A phenylalanine on a surface loop marks this site on the target, a DUF371 domain-containing protein from an unclassified Methanosphaera. Its aromatic ring lies amid largely polar neighbours, including serines, a lysine and two arginines. The binder is an 89-residue helical minibinder. Every structure and outcome here is a computed prediction, not an experimental result.

Target sequence: MEYTFFAKGHENVRSLHKSTFEITTDDYLTPRGDCIIGINSNITMKDFPEEIRNALMTDDSKIELLLETDNGSDIITGYGSSDLTLSHPSDMVCRKSSFTCNRTLMIHADKAAIDLDRTLIDDLKKGSDLKVIIRI

Starting binder: MKNIEKLTEEELIKYYKEMWKKAKKAGLIKYSEKDIVDIAQNVLASQNLKKAYEYVGDLRNAFKPFLEKTGGKEEFDLLAKASIIYVKR

The two are predicted to dock like this:
Amino acid sequence: MEYTFFAKGHENVRSLHKSTFEITTDDYLTPRGDCIIGINSNITMKDFPEEIRNALMTDDSKIELLLETDNGSDIITGYGSSDLTLSHPSDMVCRKSSFTCNRTLMIHADKAAIDLDRTLIDDLKKGSDLKVIIRI
Amino acid sequence: MKNIEKLTEEELIKYYKEMWKKAKKAGLIKYSEKDIVDIAQNVLASQNLKKAYEYVGDLRNAFKPFLEKTGGKEEFDLLAKASIIYVKR
Repeated sequence: MEYTFFAKGHENVRSLHKSTFEITTDDYLTPRGDCIIGINSNITMKDFPEEIRNALMTDDSKIELLLETDNGSDIITGYGSSDLTLSHPSDMVCRKSSFTCNRTLMIHADKAAIDLDRTLIDDLKKGSDLKVIIRI
Repeated sequence: MKNIEKLTEEELIKYYKEMWKKAKKAGLIKYSEKDIVDIAQNVLASQNLKKAYEYVGDLRNAFKPFLEKTGGKEEFDLLAKASIIYVKR
């Protein structure tokens, strides 16, 4: 099953955070937010279809996240958890660790912001749209 | 810890790791060092104080058994204050 949503790049995208990456509905980005790769998301995790939400909220469910820009792409693999609430009003966070909170979309991710394809990140710094595909 | 107004990200993460080691040795934390570092890094990368305080709350909860049983609360509160000062920069 698949679900697709969109966010926007920003000139302050750095994508250098060592433990996470993040997509947010917030409409701003400062250099401090070095985990954030997309702003102005058109949805929050509350908007995910019930089928997708149930799969993400299942222990050991294998999740693929496909990121696409005009010229770049990346695939991140991680896992769901029954501890996820998918309830944060603005933030969606993929983590290399096993930590869960209301912002967490995926745990045990194989990539954090620093590991993402640099062509993808360079496009985002130029303001490319970011297409996000959740595959389960 | 001294000069909390001037601590770097690296120094703050080191202090959280030291606290984790104490909590782990005491058998009073269920979270891994990687989990604690993740949460601490999220505090320091927070774009506003509301989000920073949310992550500080997560850290406090993660250390709660250690803080209640060992008197580590004063040290944690100082480290949390230093983290918020970092975010305000």

That phenylalanine is target Phe99, and binder Tyr31, Asp35, Ile39 and Asp58 gather around it. The binder's second helix runs past target Ser97, Arg95 and Ser19, the loop after it meets the target loop around Tyr28, and the third helix faces target Arg103. Each substitution is made in the binder, on the current lead, which at first is the starting design.

## Mutant 1: Gln47Tyr

The Gln47Tyr mutant looks, in prediction, like a far worse binder than the current lead. Gln47, in the loop after the second helix, hydrogen-bonds to the backbone of target Tyr28 and Thr30 and to the Thr30 side chain. Tyrosine still lies against this target loop and finds a hydrogen bond to target Asp26, but gives up the original bonds. Elsewhere, binder Asp58 loses its salt bridge to target Arg103. A bulky ring probably cannot replace an amide that both donates and accepts hydrogen bonds.

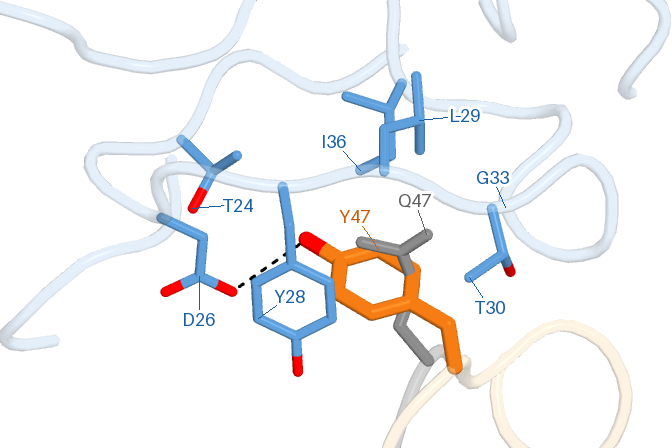
Gln47Tyr beside target Asp26, Tyr28 and Thr30, with the old side chain gray, the new one orange and target residues blue. Here and below, any dashes link polar atoms that lie close in one sampled model; the description keeps to bonds found in a majority of the models.

## Mutant 2: Lys14Ser

The Lys14Ser mutant is predicted to engage the target less strongly than the current lead does. Position 14 is in the first helix, where neither residue makes lasting contact with the target. Binder Gln41 and Asn42 even gain hydrogen bonds, so the contacts do not explain the loss. Serine's lower helix propensity is one possible cause.

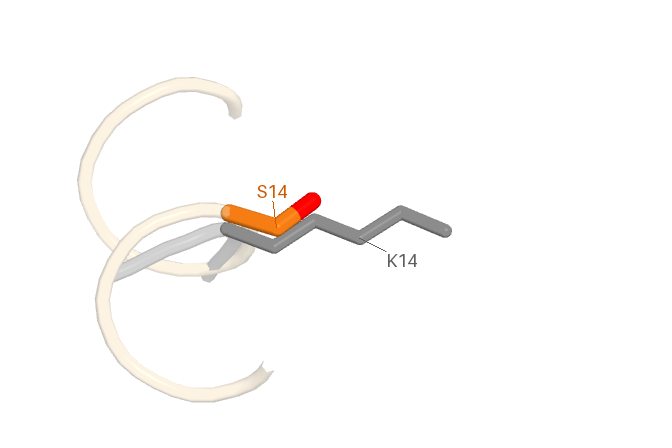
Lys14Ser, with no target residue near enough to be drawn.

## Mutant 3: Arg89Tyr

With Arg89Tyr, predicted binding is sharply down against the current lead. This is the binder's last residue, and both arginine and tyrosine only graze target Arg32. The substitution removes a positive charge and adds a ring, but nothing in the contacts accounts for so large a drop.

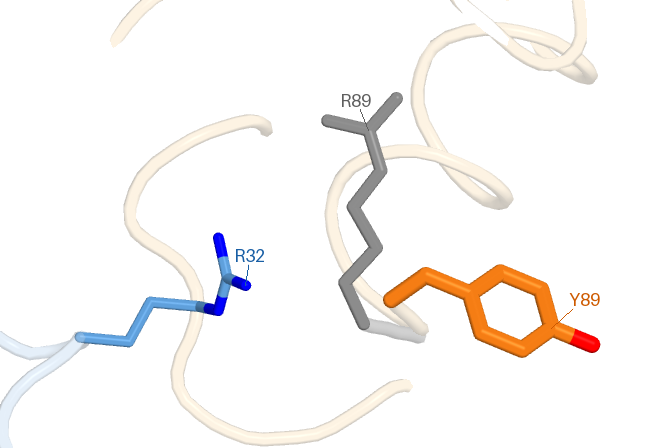
Arg89Tyr beside target Arg32.

## Mutant 4: Ile39Met

Versus the current lead, Ile39Met is expected to bind far worse. Both side chains rest against target Phe99 from the second helix. With methionine, however, binder Asp38 loses contact with target Ser19, and binder Gln47 loses its bond to the target Tyr28 backbone. Compact, branched isoleucine may seat the helix in a way that longer, more flexible methionine does not.

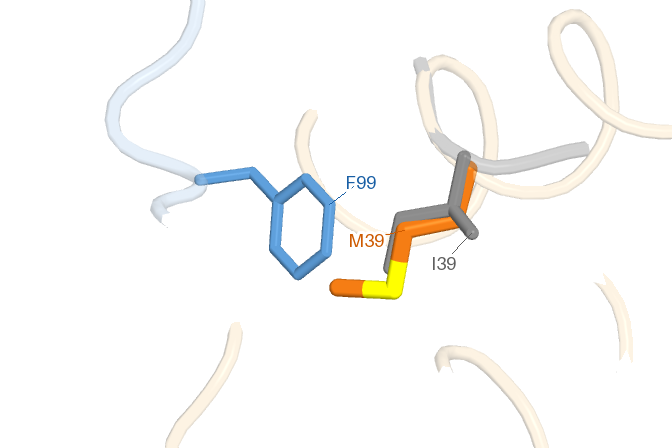
Ile39Met beside target Phe99.

## Mutant 5: Asp35Asn

The modelled complex bearing Asp35Asn is likely about as tight as that of the current lead. Asp35, in the second helix, hydrogen-bonds to target Ser98 and to the backbone of Ser98 and Phe99. Asparagine keeps these bonds and adds one to target Ser97, while binder Gln47 loses a bond to target Thr30. Hydrogen bonding seems to matter more here than charge. The lead keeps aspartate.

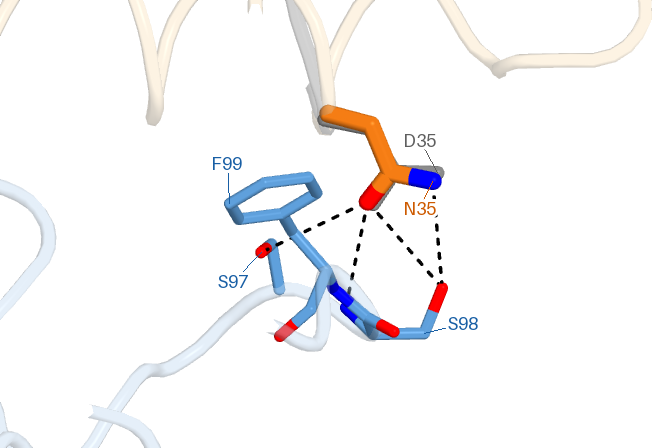
Asp35Asn with target Ser97, Ser98 and Phe99.

## Mutant 6: Gln47Glu

The Gln47Glu mutant looks like a much weaker binder than the current lead in the predictions. Glutamate has nearly the shape of glutamine. It keeps the bonds to target Thr30 and adds one to the Gly33 backbone, but loses the Tyr28 backbone bond and the contact with Ile36. A carboxylate cannot donate a hydrogen bond, and since tyrosine also loses the Tyr28 bond, a precisely placed donor is probably important.

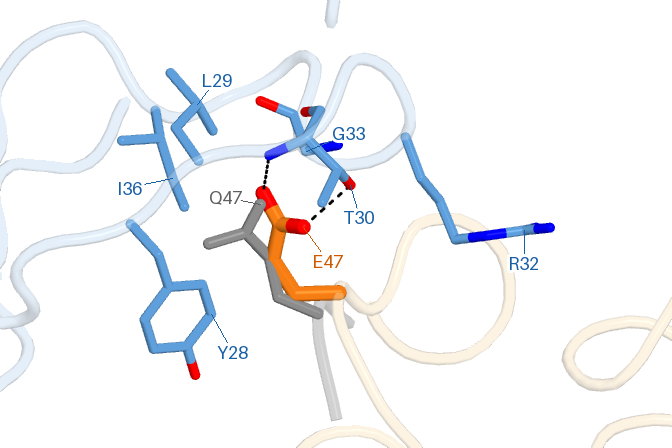
Gln47Glu with target Tyr28, Thr30, Gly33 and Ile36.

## Mutant 7: Lys34Glu

The Lys34Glu mutant is computed to engage the target more strongly than the current lead does. Lys34, in the second helix, lies against target Lys96 and Ser97, whereas glutamate touches only Ser97. No salt bridge appears, so the gain plausibly comes from replacing a positive charge with a negative one near target Lys96 and Arg95. Glu34 is carried forward in the new lead.

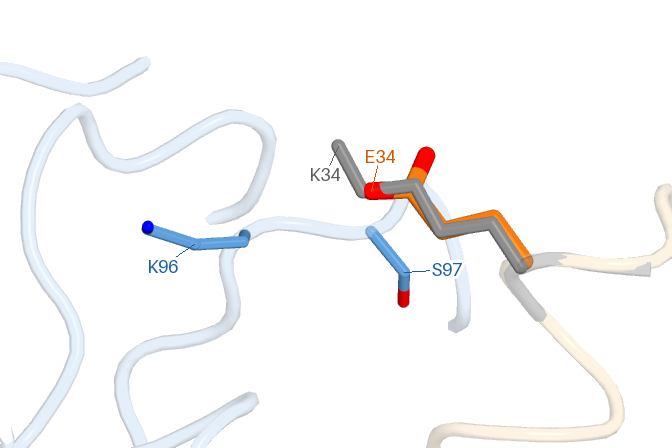
Lys34Glu beside target Lys96 and Ser97.

## Mutant 8: Tyr31Lys

Tyr31Lys brings predicted binding down relative to the current lead. From the loop before the second helix, both residues touch target Phe99, but the mutant loses a backbone hydrogen bond between binder Val87 and target Arg32. A flexible, charged lysine is probably a poorer partner for a nonpolar ring.

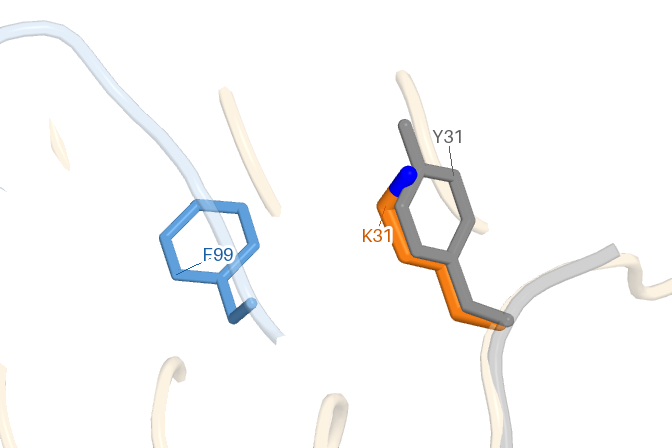
Tyr31Lys beside target Phe99.

## Mutant 9: Glu34Asn

Versus the current lead, Glu34Asn is predicted to bind worse. Glutamate rests on target Ser97, which the shorter, neutral asparagine hardly reaches. The result fits a preference for negative charge near target Lys96, although length and charge change together and cannot be separated here.

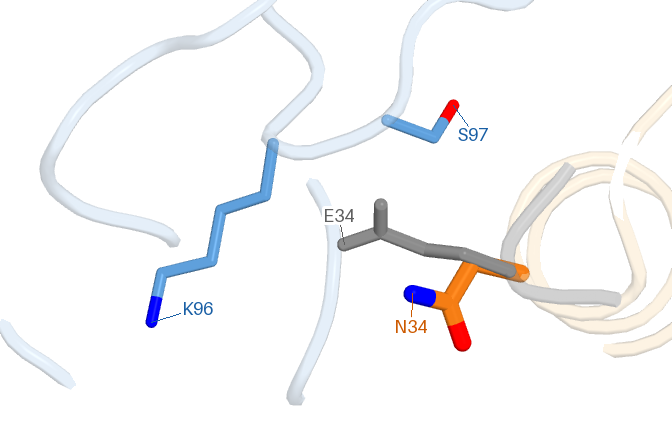
Glu34Asn beside target Lys96 and Ser97.

## Mutant 10: Ala45Gln

The modelled complex bearing Ala45Gln is likely far looser than that of the current lead. Ala45, late in the second helix, only brushes target His17, Arg32, Gly33 and Asp34. Glutamine gains no firmer contact, and the bonds from binder Gln47 to the target Tyr28 backbone and from binder Val87 to target Arg32 disappear. The longer side chain may push its neighbours out of position.

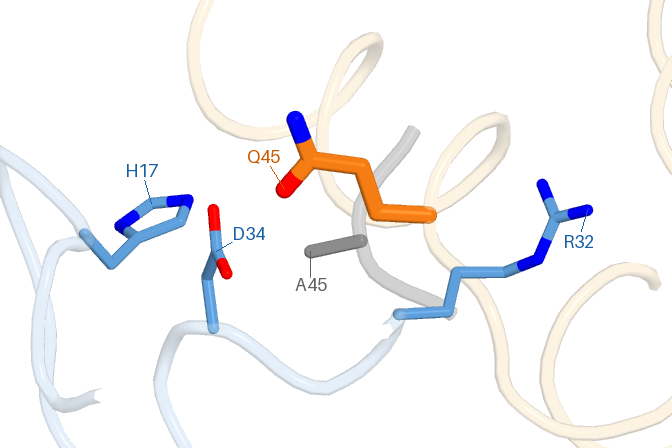
Ala45Gln with target His17, Arg32 and Asp34.

## Mutant 11: Ala45Ser

The Ala45Ser mutant looks, as modelled, like a better binder than the current lead. Where alanine only brushes target His17, serine makes a hydrogen bond to it. Set beside the glutamine result, this suggests room for a small polar group but not a long one. Ser45 joins Glu34 in the lead.

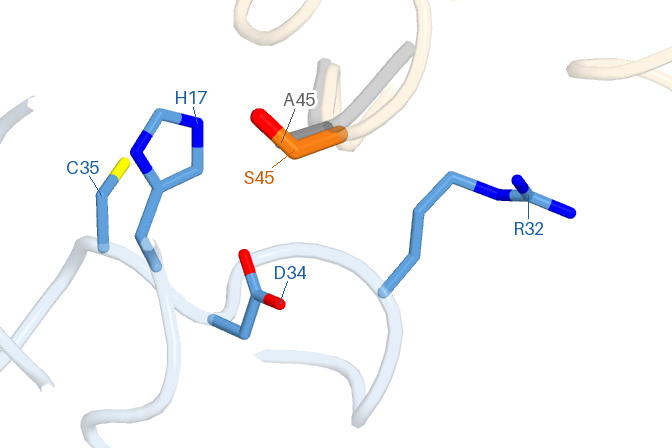
Ala45Ser with target His17, Arg32, Asp34 and Cys35.

## Mutant 12: Gln41Glu

The Gln41Glu mutant is expected to engage the target about as strongly as the current lead does. Both residues hydrogen-bond to target Ser19 from the second helix. Either an amide or a carboxylate can accept a bond from a hydroxyl, which may explain the tolerance. Gln41 stays.

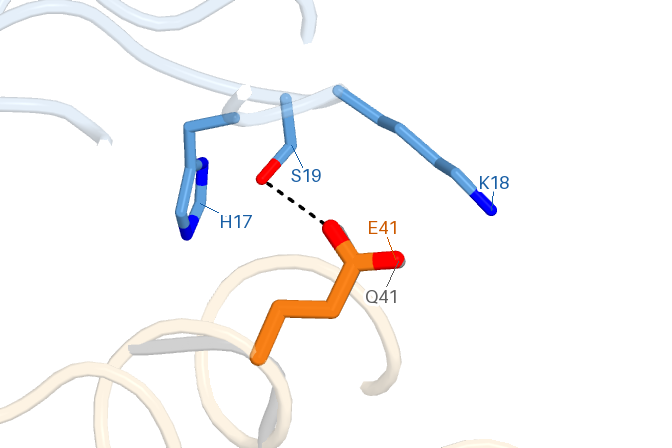
Gln41Glu with target His17, Lys18 and Ser19.

## Mutant 13: Tyr55Phe

With Tyr55Phe, computed binding is down against the current lead. Either ring, on the third helix, lies against target Arg103. Without the hydroxyl, however, binder Asp58 loses its salt bridge to Arg103, and binder Tyr86 its backbone bond to target Arg32. The hydroxyl has no steady hydrogen bond to the target in this lead, so it may act by suiting the polar surroundings.

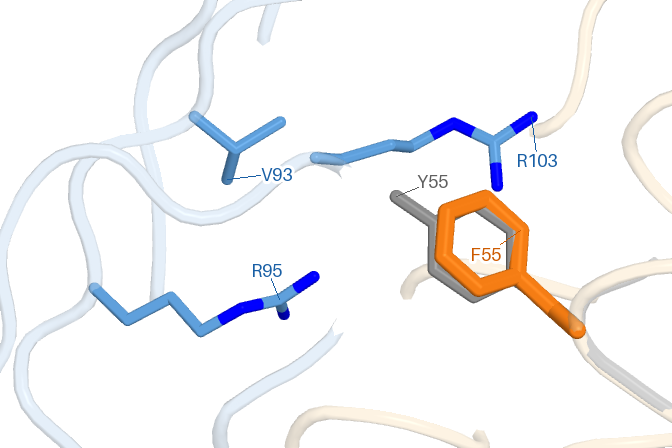
Tyr55Phe with target Val93, Arg95 and Arg103.

## Mutant 14: Asp38Ile

Versus the current lead, Asp38Ile is predicted to bind far worse. Asp38, in the middle of the second helix, forms a salt bridge with target Arg95, hydrogen-bonds to Ser97 and touches Ser19. The mutant cannot be placed reliably on the target, so its contacts are unknown. Isoleucine can make neither polar interaction, which is the likely cause.

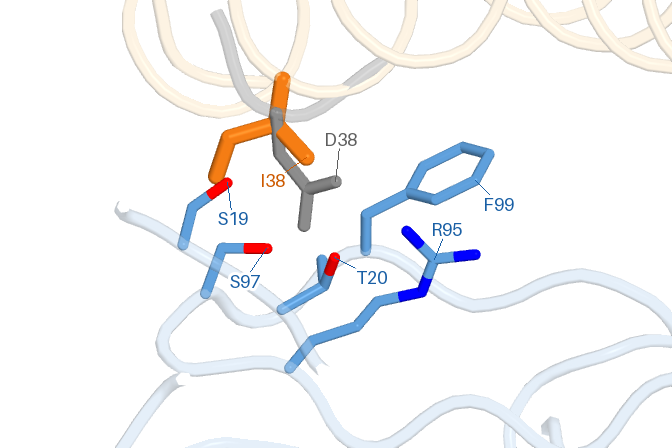
Asp38Ile with target Ser19, Arg95 and Ser97.

## Mutant 15: Asp38Gly

The predicted complex bearing Asp38Gly is likely much looser than that of the current lead. Glycine loses the links to target Arg95 and Ser97, and binder Asp35 lets go of target Phe99. New hydrogen bonds from binder Asn42 and Glu54 do not compensate. Since both a bulky side chain and none at all fare badly, aspartate's own interactions appear to be what counts.

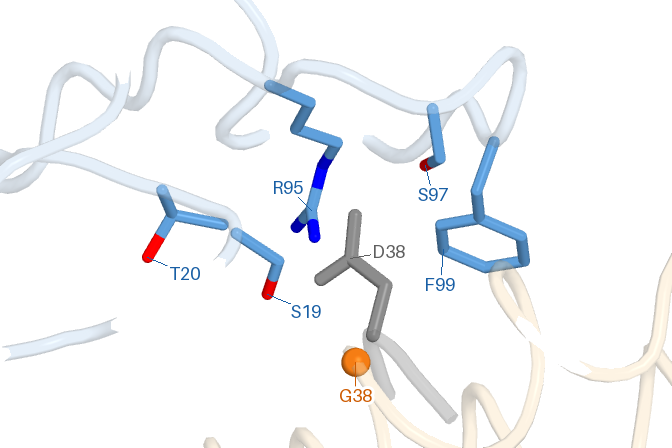
Asp38Gly with target Ser19, Arg95, Ser97 and Phe99.

## Mutant 16: Glu54Ala

In prediction, the Glu54Ala mutant looks like neither a better nor a worse binder than the current lead. Glu54, on the third helix, forms a salt bridge with target Arg103, which alanine scarcely reaches. Binder Asp58 also loses its bridge to Arg103, and binder Lys51 switches from target Asp26 to Glu22. These ion pairs may add little, or may offset one another. Glu54 is retained.

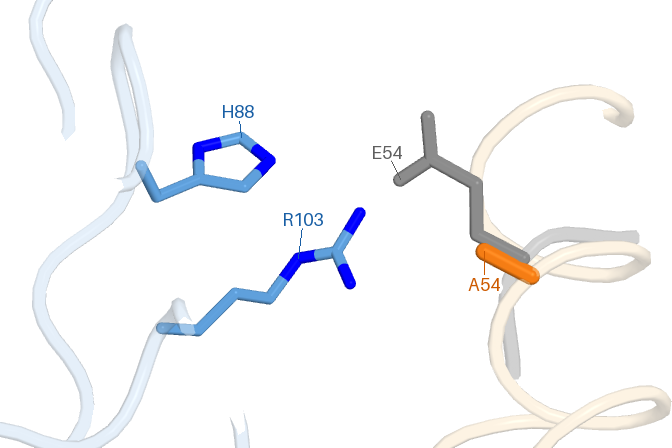
Glu54Ala beside target His88 and Arg103.

## Mutant 17: Tyr31Leu

The Tyr31Leu mutant is predicted to engage the target more strongly than the current lead does. Leucine, like tyrosine and lysine, touches target Phe99, and a compact, wholly nonpolar side chain plausibly fits the ring best. Salt bridges also shift, with binder Lys51 moving from target Asp26 to Glu22 and binder Asp58 releasing target Arg103, so the cause may not be purely local. Leu31 is carried forward.

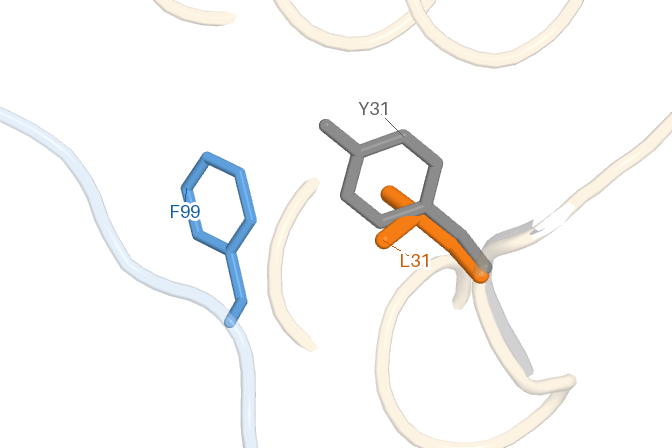
Tyr31Leu beside target Phe99.

## What the target wants

The best design overall combines Lys34Glu, Ala45Ser and Tyr31Leu. It is predicted to bind far better than the starting design, and its interface is modelled with confidence.

Final binder: MKNIEKLTEEELIKYYKEMWKKAKKAGLIKLSEEDIVDIAQNVLSSQNLKKAYEYVGDLRNAFKPFLEKTGGKEEFDLLAKASIIYVKR

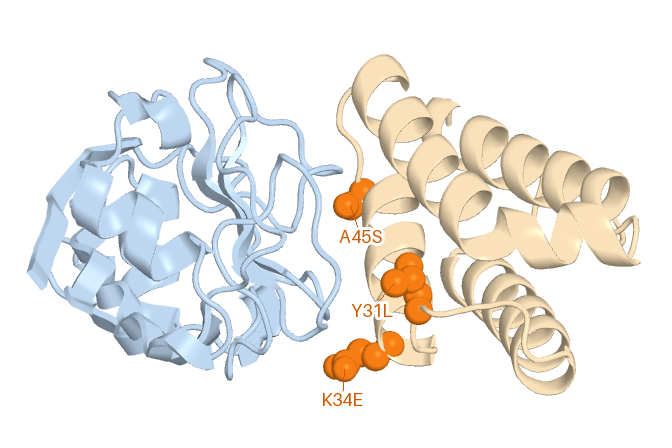
The whole final complex, with the target pale blue, the binder pale orange and the substituted side chains Leu31, Glu34 and Ser45 as orange spheres.

The predictions favor two polar anchors on the binder: Asp38, paired with target Arg95 and Ser97, and Gln47, whose amide bonds to target Tyr28 and Thr30. Against target Phe99 they favor branched, nonpolar Leu31 and Ile39. They also prefer glutamate at binder position 34 near target Lys96, a small hydroxyl at 45 for target His17, and tyrosine over phenylalanine at 55. Binder positions 35 and 41 accept either an acid or its amide, with their hydrogen bonds preserved, and position 54 tolerates alanine.

The predictions disfavor removing the carboxylate at binder position 38, exchanging the amide at 47 for an acid or a ring, placing long glutamine at 45 or methionine at 39, and having lysine at 31 or 34. They also favor keeping binder Lys14 and Arg89, a reminder that a residue with little or no target contact is not always free to change.